# Nanobody changes against a thioredoxin-like protein

Target, a thioredoxin-like fold domain-containing protein from a Sphingomonadales bacterium: MPIESPKQKLYIELITGSSCPACVTIKERLKTIIDELNPEQINFQEIDVLEEIDYAVELGVINTPAIVLNGKLAFSAVPSLKKLRNTLQDYLK

Starting nanobody, numbered sequentially along the chain: QVQLVESGGGLVQAGGSLRLSCAVSGRSVSRLTVGWFRQAPGKEREFVAGIVWKLGSSYVADSAKGRFTISRDNAKNSVYLQMDSLKPEDTALYYCAALYGFIDPSLIRPEDMKYWGQGTQVTVSS

Backbone model:
Amino acid sequence: MPIESPKQKLYIELITGSSCPACVTIKERLKTIIDELNPEQINFQEIDVLEEIDYAVELGVINTPAIVLNGKLAFSAVPSLKKLRNTLQDYLK
Amino acid sequence: QVQLVESGGGLVQAGGSLRLSCAVSGRSVSRLTVGWFRQAPGKEREFVAGIVWKLGSSYVADSAKGRFTISRDNAKNSVYLQMDSLKPEDTALYYCAALYGFIDPSLIRPEDMKYWGQGTQVTVSS
Repeated sequence: MPIESPKQKLYIELITGSSCPACVTIKERLKTIIDELNPEQINFQEIDVLEEIDYAVELGVINTPAIVLNGKLAFSAVPSLKKLRNTLQDYLK
Repeated sequence: QVQLVESGGGLVQAGGSLRLSCAVSGRSVSRLTVGWFRQAPGKEREFVAGIVWKLGSSYVADSAKGRFTISRDNAKNSVYLQMDSLKPEDTALYYCAALYGFIDPSLIRPEDMKYWGQGTQVTVSS
């Protein structure tokens, strides 16, 4: 079975905390936008900040939720739906 | 603090093979994206291959596609570059480098990398 790698152009890491209602909302928005755009080209990972504190610090994360795109901190607060969609589209171009 | 140590370089005849190793130490090693780069005399450092450690997603530069393979060994905290069908133009100082993050390995460039090894020489004779 041929598995082609890499086939993904965008790696999204959502950095979350344990008691974080905004994290639920942004996760659902991200999944919806991913399905609208191109799920075959997007890898989505959720990272628990408490389990990965050193990693989160290396990514520049200060607060949760945070969205990291291709290894760079893109949003330190919940962005508008329009801003989020446009940003993700730009990474897929 | 991530430290990278390359090994496995040497002199080999054209058509031969070498396996380079990059021993990685530090915290959260599996969260790294690791790349192999090379620099021939008088040339700029260029990308050879990259891997997103945790995911295993990898990419090999067009100049080496079909001849080189990148892989990692979680038990040994090591990344490997298997180099087959070597050509004299593959002669260079080979470096491993890394940064934290899940990054499309086809997009990493030398200026993006945060941690570098000291390099290992590969010399391919005709």

All structures and binding effects here are computed estimates, not measurements.

## Trial 1: R to H at position 31

Does swapping in H31 alter the binder's hold on the target?

Prediction: Yes, it loses hold, so the starting design remains the running best. In CDR1, R31 forms a salt bridge with target E52 and rests against target Y55. The variant cannot be placed reliably, perhaps because shorter, mostly neutral histidine replaces neither contact well.

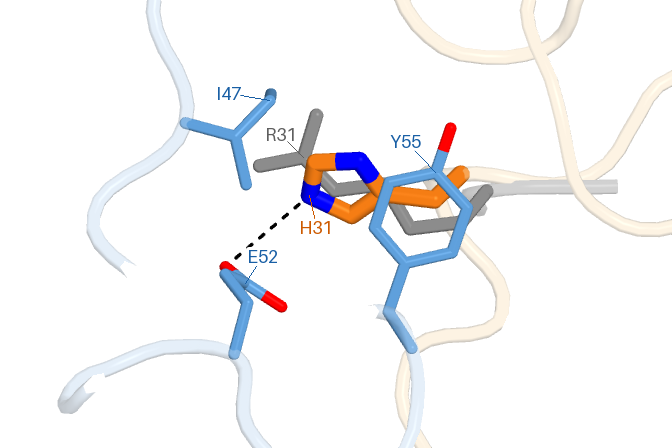
R to H at position 31 near target I47, E52 and Y55, with the old side chain gray, the new orange and target residues blue. Here and below, any dashes link polar atoms that lie close in one sampled model; the text follows the consensus of the predictions, so the two can differ.

## Trial 2: S to M at position 58

Does the M58 variant bind less or more avidly than the running best?

Prediction: About equally, and S58 stays. Neither side chain makes lasting target contact from this CDR2 position. Binder V52 loses its contact with target Y11, at no apparent cost.

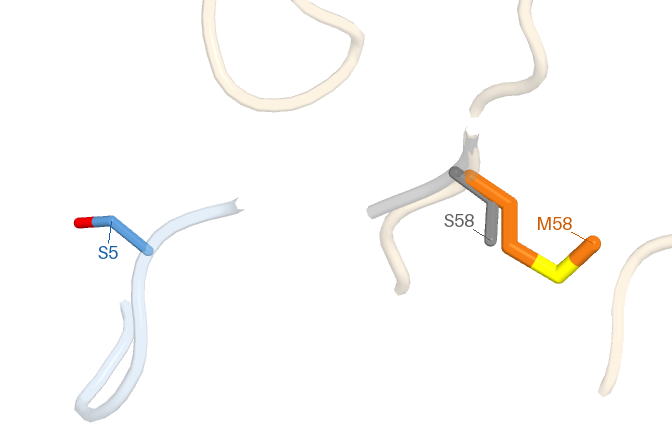
S to M at position 58, with target S5.

## Trial 3: Y to N at position 100, F to Q at position 102

Does this pair favor or disfavor binding?

Prediction: It disfavors binding and is discarded. In CDR3, Y100 lies against target helix residues Y55 and E58. F102 covers target strand residues Y11, E13 and Q45, and its backbone hydrogen-bonds to E13. The variant has no dependable pose. Polar amides probably replace these rings poorly, though neither change is tested alone.

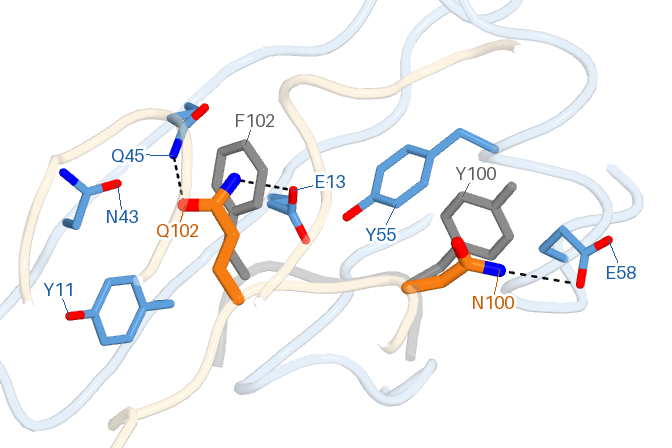
Y to N at position 100 and F to Q at position 102, with target Y11, E13, N43, Q45, Y55 and E58.

## Trial 4: Y to K at position 59, Y to Q at position 100

Would dropping this pair mean missing a better binder?

Prediction: No, drop it; binding declines and the pose becomes uncertain. Y59 in CDR2 has no stable target contact, so losing Y100's packing against the target helix is the likelier, though unproven, cause.

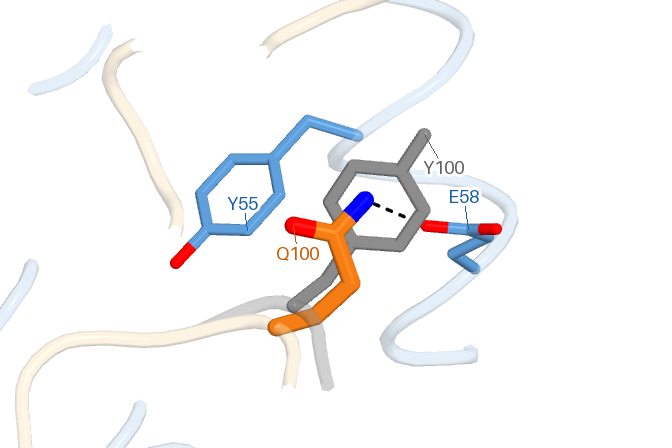
Y to Q at position 100, with target Y55 and E58.

## Trial 5: Y to R at position 100, G to S at position 101

Does this pair reduce affinity?

Prediction: Yes, and it is set aside. Arginine might complement target E58, yet no reliable pose emerges. G101 only grazes target E13, Y55, L59 and G71. The lost ring, crowding by serine, or both could be responsible.

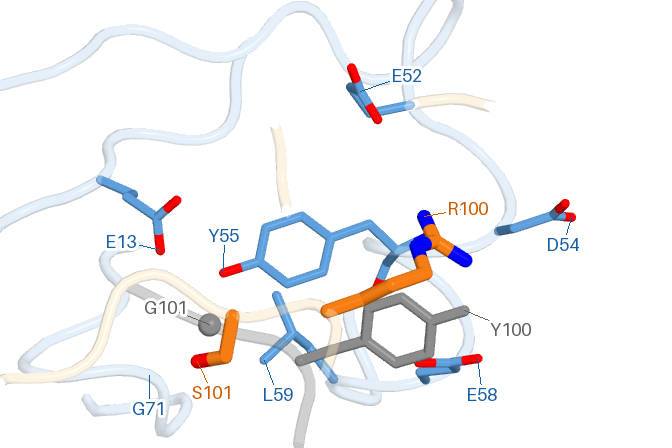
Y to R at position 100 and G to S at position 101, with target E13, E52, D54, Y55, E58, L59 and G71.

## Trial 6: R to H at position 27

Is this change beneficial, detrimental or neutral?

Prediction: Beneficial, giving a new running best. In CDR1, R27 forms a salt bridge with target D54. H27 instead nestles against both D54 and E58 and hydrogen-bonds to E58. A compact polar ring seems to suit this acidic helix face better than a flexible charge.

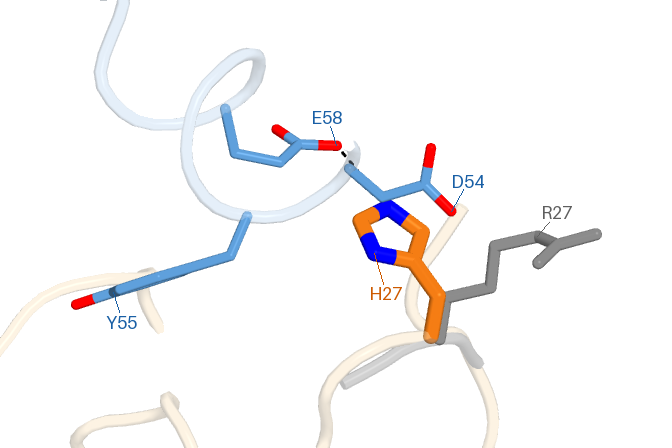
R to H at position 27, with target D54, Y55 and E58.

## Trial 7: S to E at position 106

With E106 swapped in, does the binder hold on any differently?

Prediction: Not really, so S106 stays. This CDR3 serine hydrogen-bonds to target K7, whereas glutamate offers packing and a salt bridge. The cost of stripping water from the charges may cancel the gain.

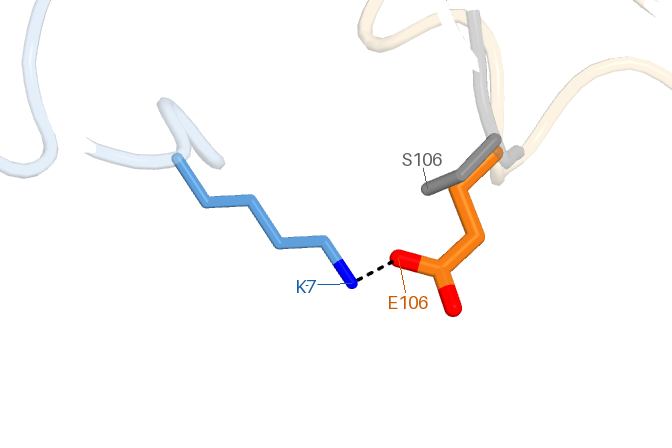
S to E at position 106, with target K7.

## Trial 8: R to S at position 31

Is binding less or more avid with S31?

Prediction: Far less avid, so R31 stays. The variant has no trustworthy pose. Serine is presumably too small to span target E52 and Y55 as arginine does.

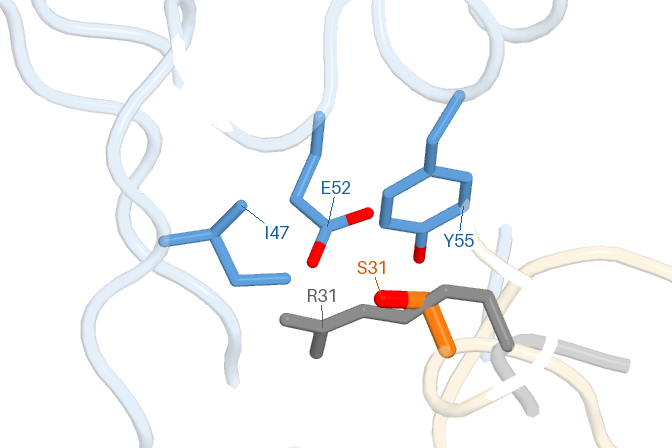
R to S at position 31, with target I47, E52 and Y55.

## Trial 9: F to N at position 102, Y to R at position 115

Do these changes work for or against binding?

Prediction: Strongly against, and neither is kept. They remove F102's ring from the target strands and replace Y115, a CDR3 residue that hydrogen-bonds to target E58. The pose becomes uncertain, and either loss could contribute.

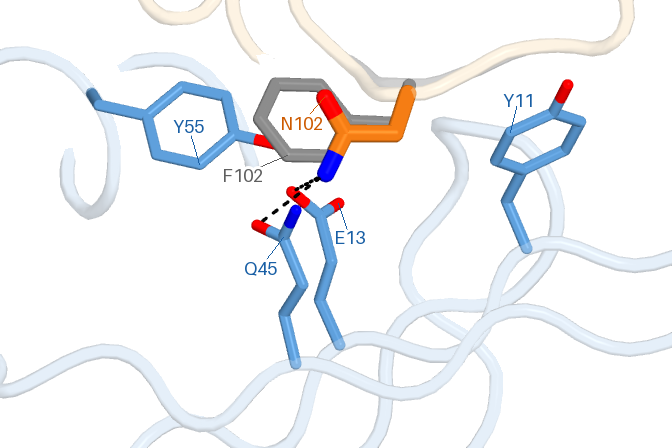
F to N at position 102, with target Y11, E13, Q45 and Y55.

## Trial 10: R to Y at position 31, V to I at position 52

Would leaving out this pair mean missing a better binder?

Prediction: Yes, keep it; it binds far better and becomes the running best. Y31 trades the salt bridge to target E52 for a hydrogen bond, still packing against E52 and Y55. In CDR2, I52 touches target Y11 as valine does. A broad ring and an extra carbon may both improve the fit, but their shares are unknown.

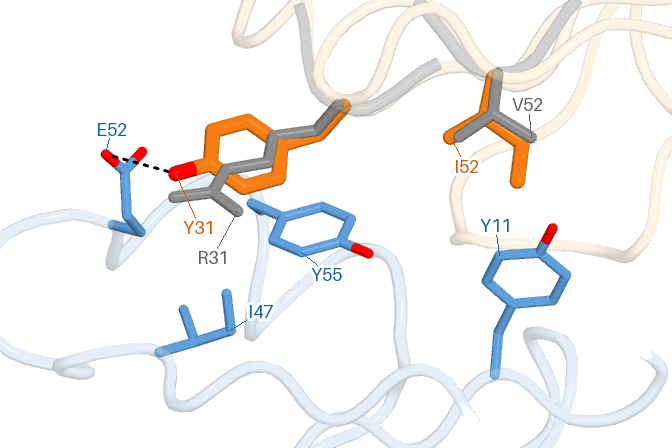
R to Y at position 31 and V to I at position 52, with target Y11, I47, E52 and Y55.

## Trial 11: G to E at position 101

Does E101 lower affinity?

Prediction: Yes, sharply, so G101 stays. The variant cannot be placed with confidence. Glycine skims target E13, Y55, L59 and G71, so glutamate probably crowds this spot and brings negative charge close to E13.

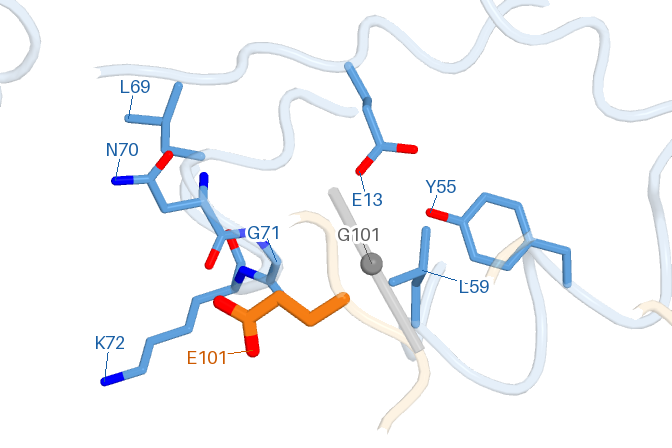
G to E at position 101, laid onto the earlier design's pose, with target E13, Y55, L59, L69, N70, G71 and K72.

## Trial 12: Y to K at position 31

Which label fits K31: beneficial, detrimental or neutral?

Prediction: Detrimental, so Y31 stays. Lysine restores a salt bridge to target E52 and touches Y55, but lacks tyrosine's packing against E52. Alongside the histidine and serine results, this suggests that reach and a broad surface matter more than charge.

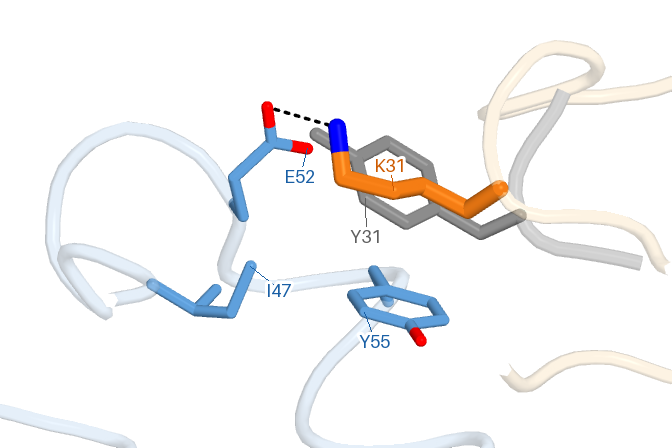
Y to K at position 31, with target I47, E52 and Y55.

## Trial 13: W to L at position 53

Does swapping in L53 alter the binder's hold?

Prediction: Yes, it holds on better and becomes the running best. Neither residue contacts the target consistently, but binder S57 now packs against and hydrogen-bonds to target Y11. The smaller side chain may help indirectly by letting CDR2 settle differently.

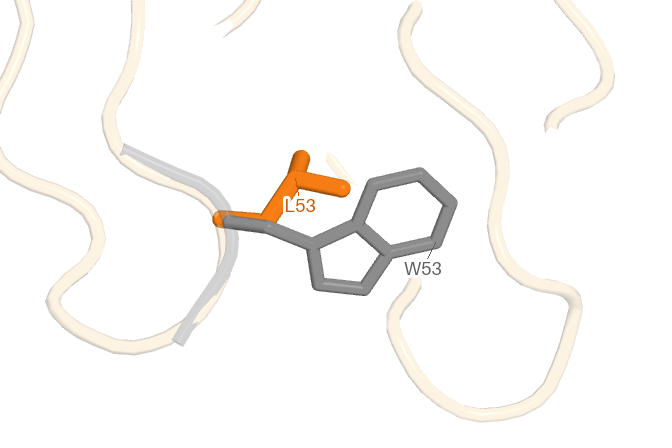
W to L at position 53, with no target residue close enough to draw.

## Trial 14: L to Y at position 55, S to T at position 106

Does this variant bind less or more avidly than the running best?

Prediction: Far less avidly, and it is discarded. In CDR2, Y55 keeps leucine's packing against target Y11 and Q45 and adds a hydrogen bond to Q45, while T106 loses the bond to target K7. Binder Y115 gains a hydrogen bond to target E58 as H27 loses one, and binder S57 leaves Y11. The interface appears to shift, through either change or both.

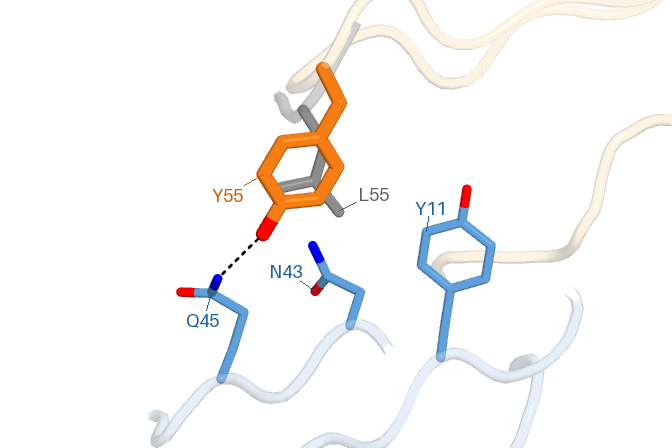
L to Y at position 55, with target Y11, N43 and Q45.

## Trial 15: I to M at position 103

Does M103 favor or disfavor binding?

Prediction: It disfavors binding, so I103 stays. This CDR3 isoleucine sits against target loop residues N70 and G71. Methionine merely brushes target Y11 and N70, and binder S57 loses its contacts with Y11. A branched shape seems to fit better than a flexible chain.

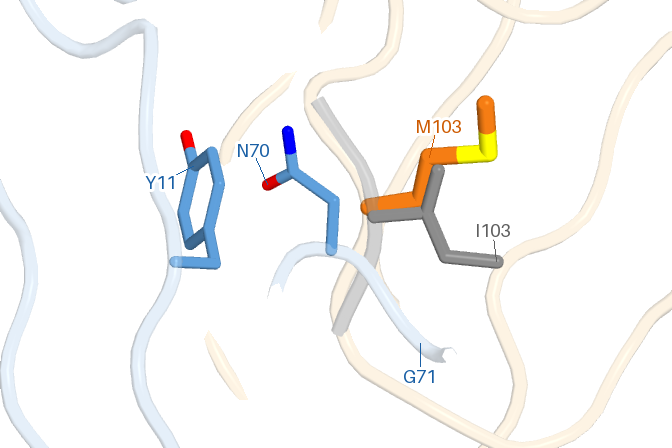
I to M at position 103, with target Y11, N70 and G71.

## Trial 16: D to N at position 104

Would dropping N104 mean missing a better binder?

Prediction: Yes, keep it; it binds better and becomes the running best. In CDR3, D104 forms a salt bridge with target K7 and touches target Y11. N104 gives up the bridge but packs against target K9 and Y11, hydrogen-bonds to K9's backbone, and uses its own backbone to bond with target N70. Unlike aspartate, its amide can donate hydrogen bonds, which may explain the gain.

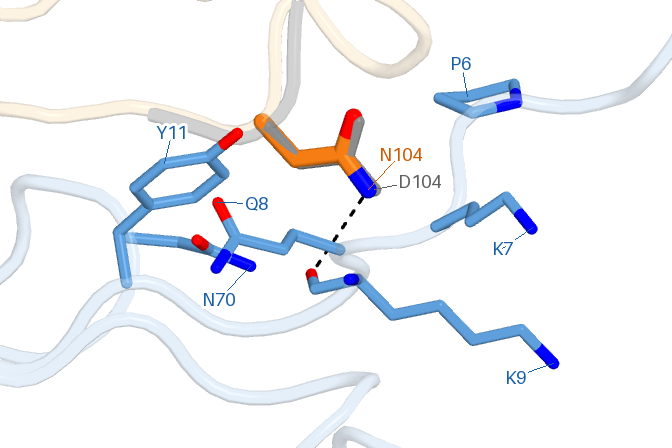
D to N at position 104, with target P6, K7, Q8, K9, Y11 and N70.

## What this target wants from a binder

The overall best design carries H27, Y31, I52, L53 and N104 and is predicted to bind far better than the start.

Final sequence: QVQLVESGGGLVQAGGSLRLSCAVSGHSVSYLTVGWFRQAPGKEREFVAGIILKLGSSYVADSAKGRFTISRDNAKNSVYLQMDSLKPEDTALYYCAALYGFINPSLIRPEDMKYWGQGTQVTVSS

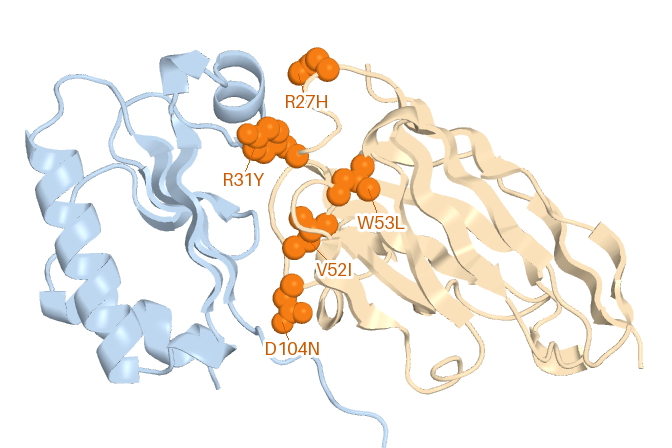
The final complex, with target pale blue, binder pale orange and side chains that differ from the start as orange spheres.

Along the target's E52 to E58 stretch, the predictions favor rings: hydrogen-bonding H27 and Y31, alongside Y100. Around target Y11, they favor hydrophobic I52, L55, F102 and P105, supported by S57 and neutral N104, with L53 apparently helping indirectly. They also favor glycine at binder position 101 and branched I103 against the target's N70–G71 loop.

The predictions argue against histidine, serine or lysine at binder position 31, glutamate at 101 and methionine at 103. Replacing Y100, F102 or L55 also fares poorly, though only paired changes test these positions. A salt bridge alone is no promise of stronger predicted binding; close packing with well-placed hydrogen bonds appears to serve this target better.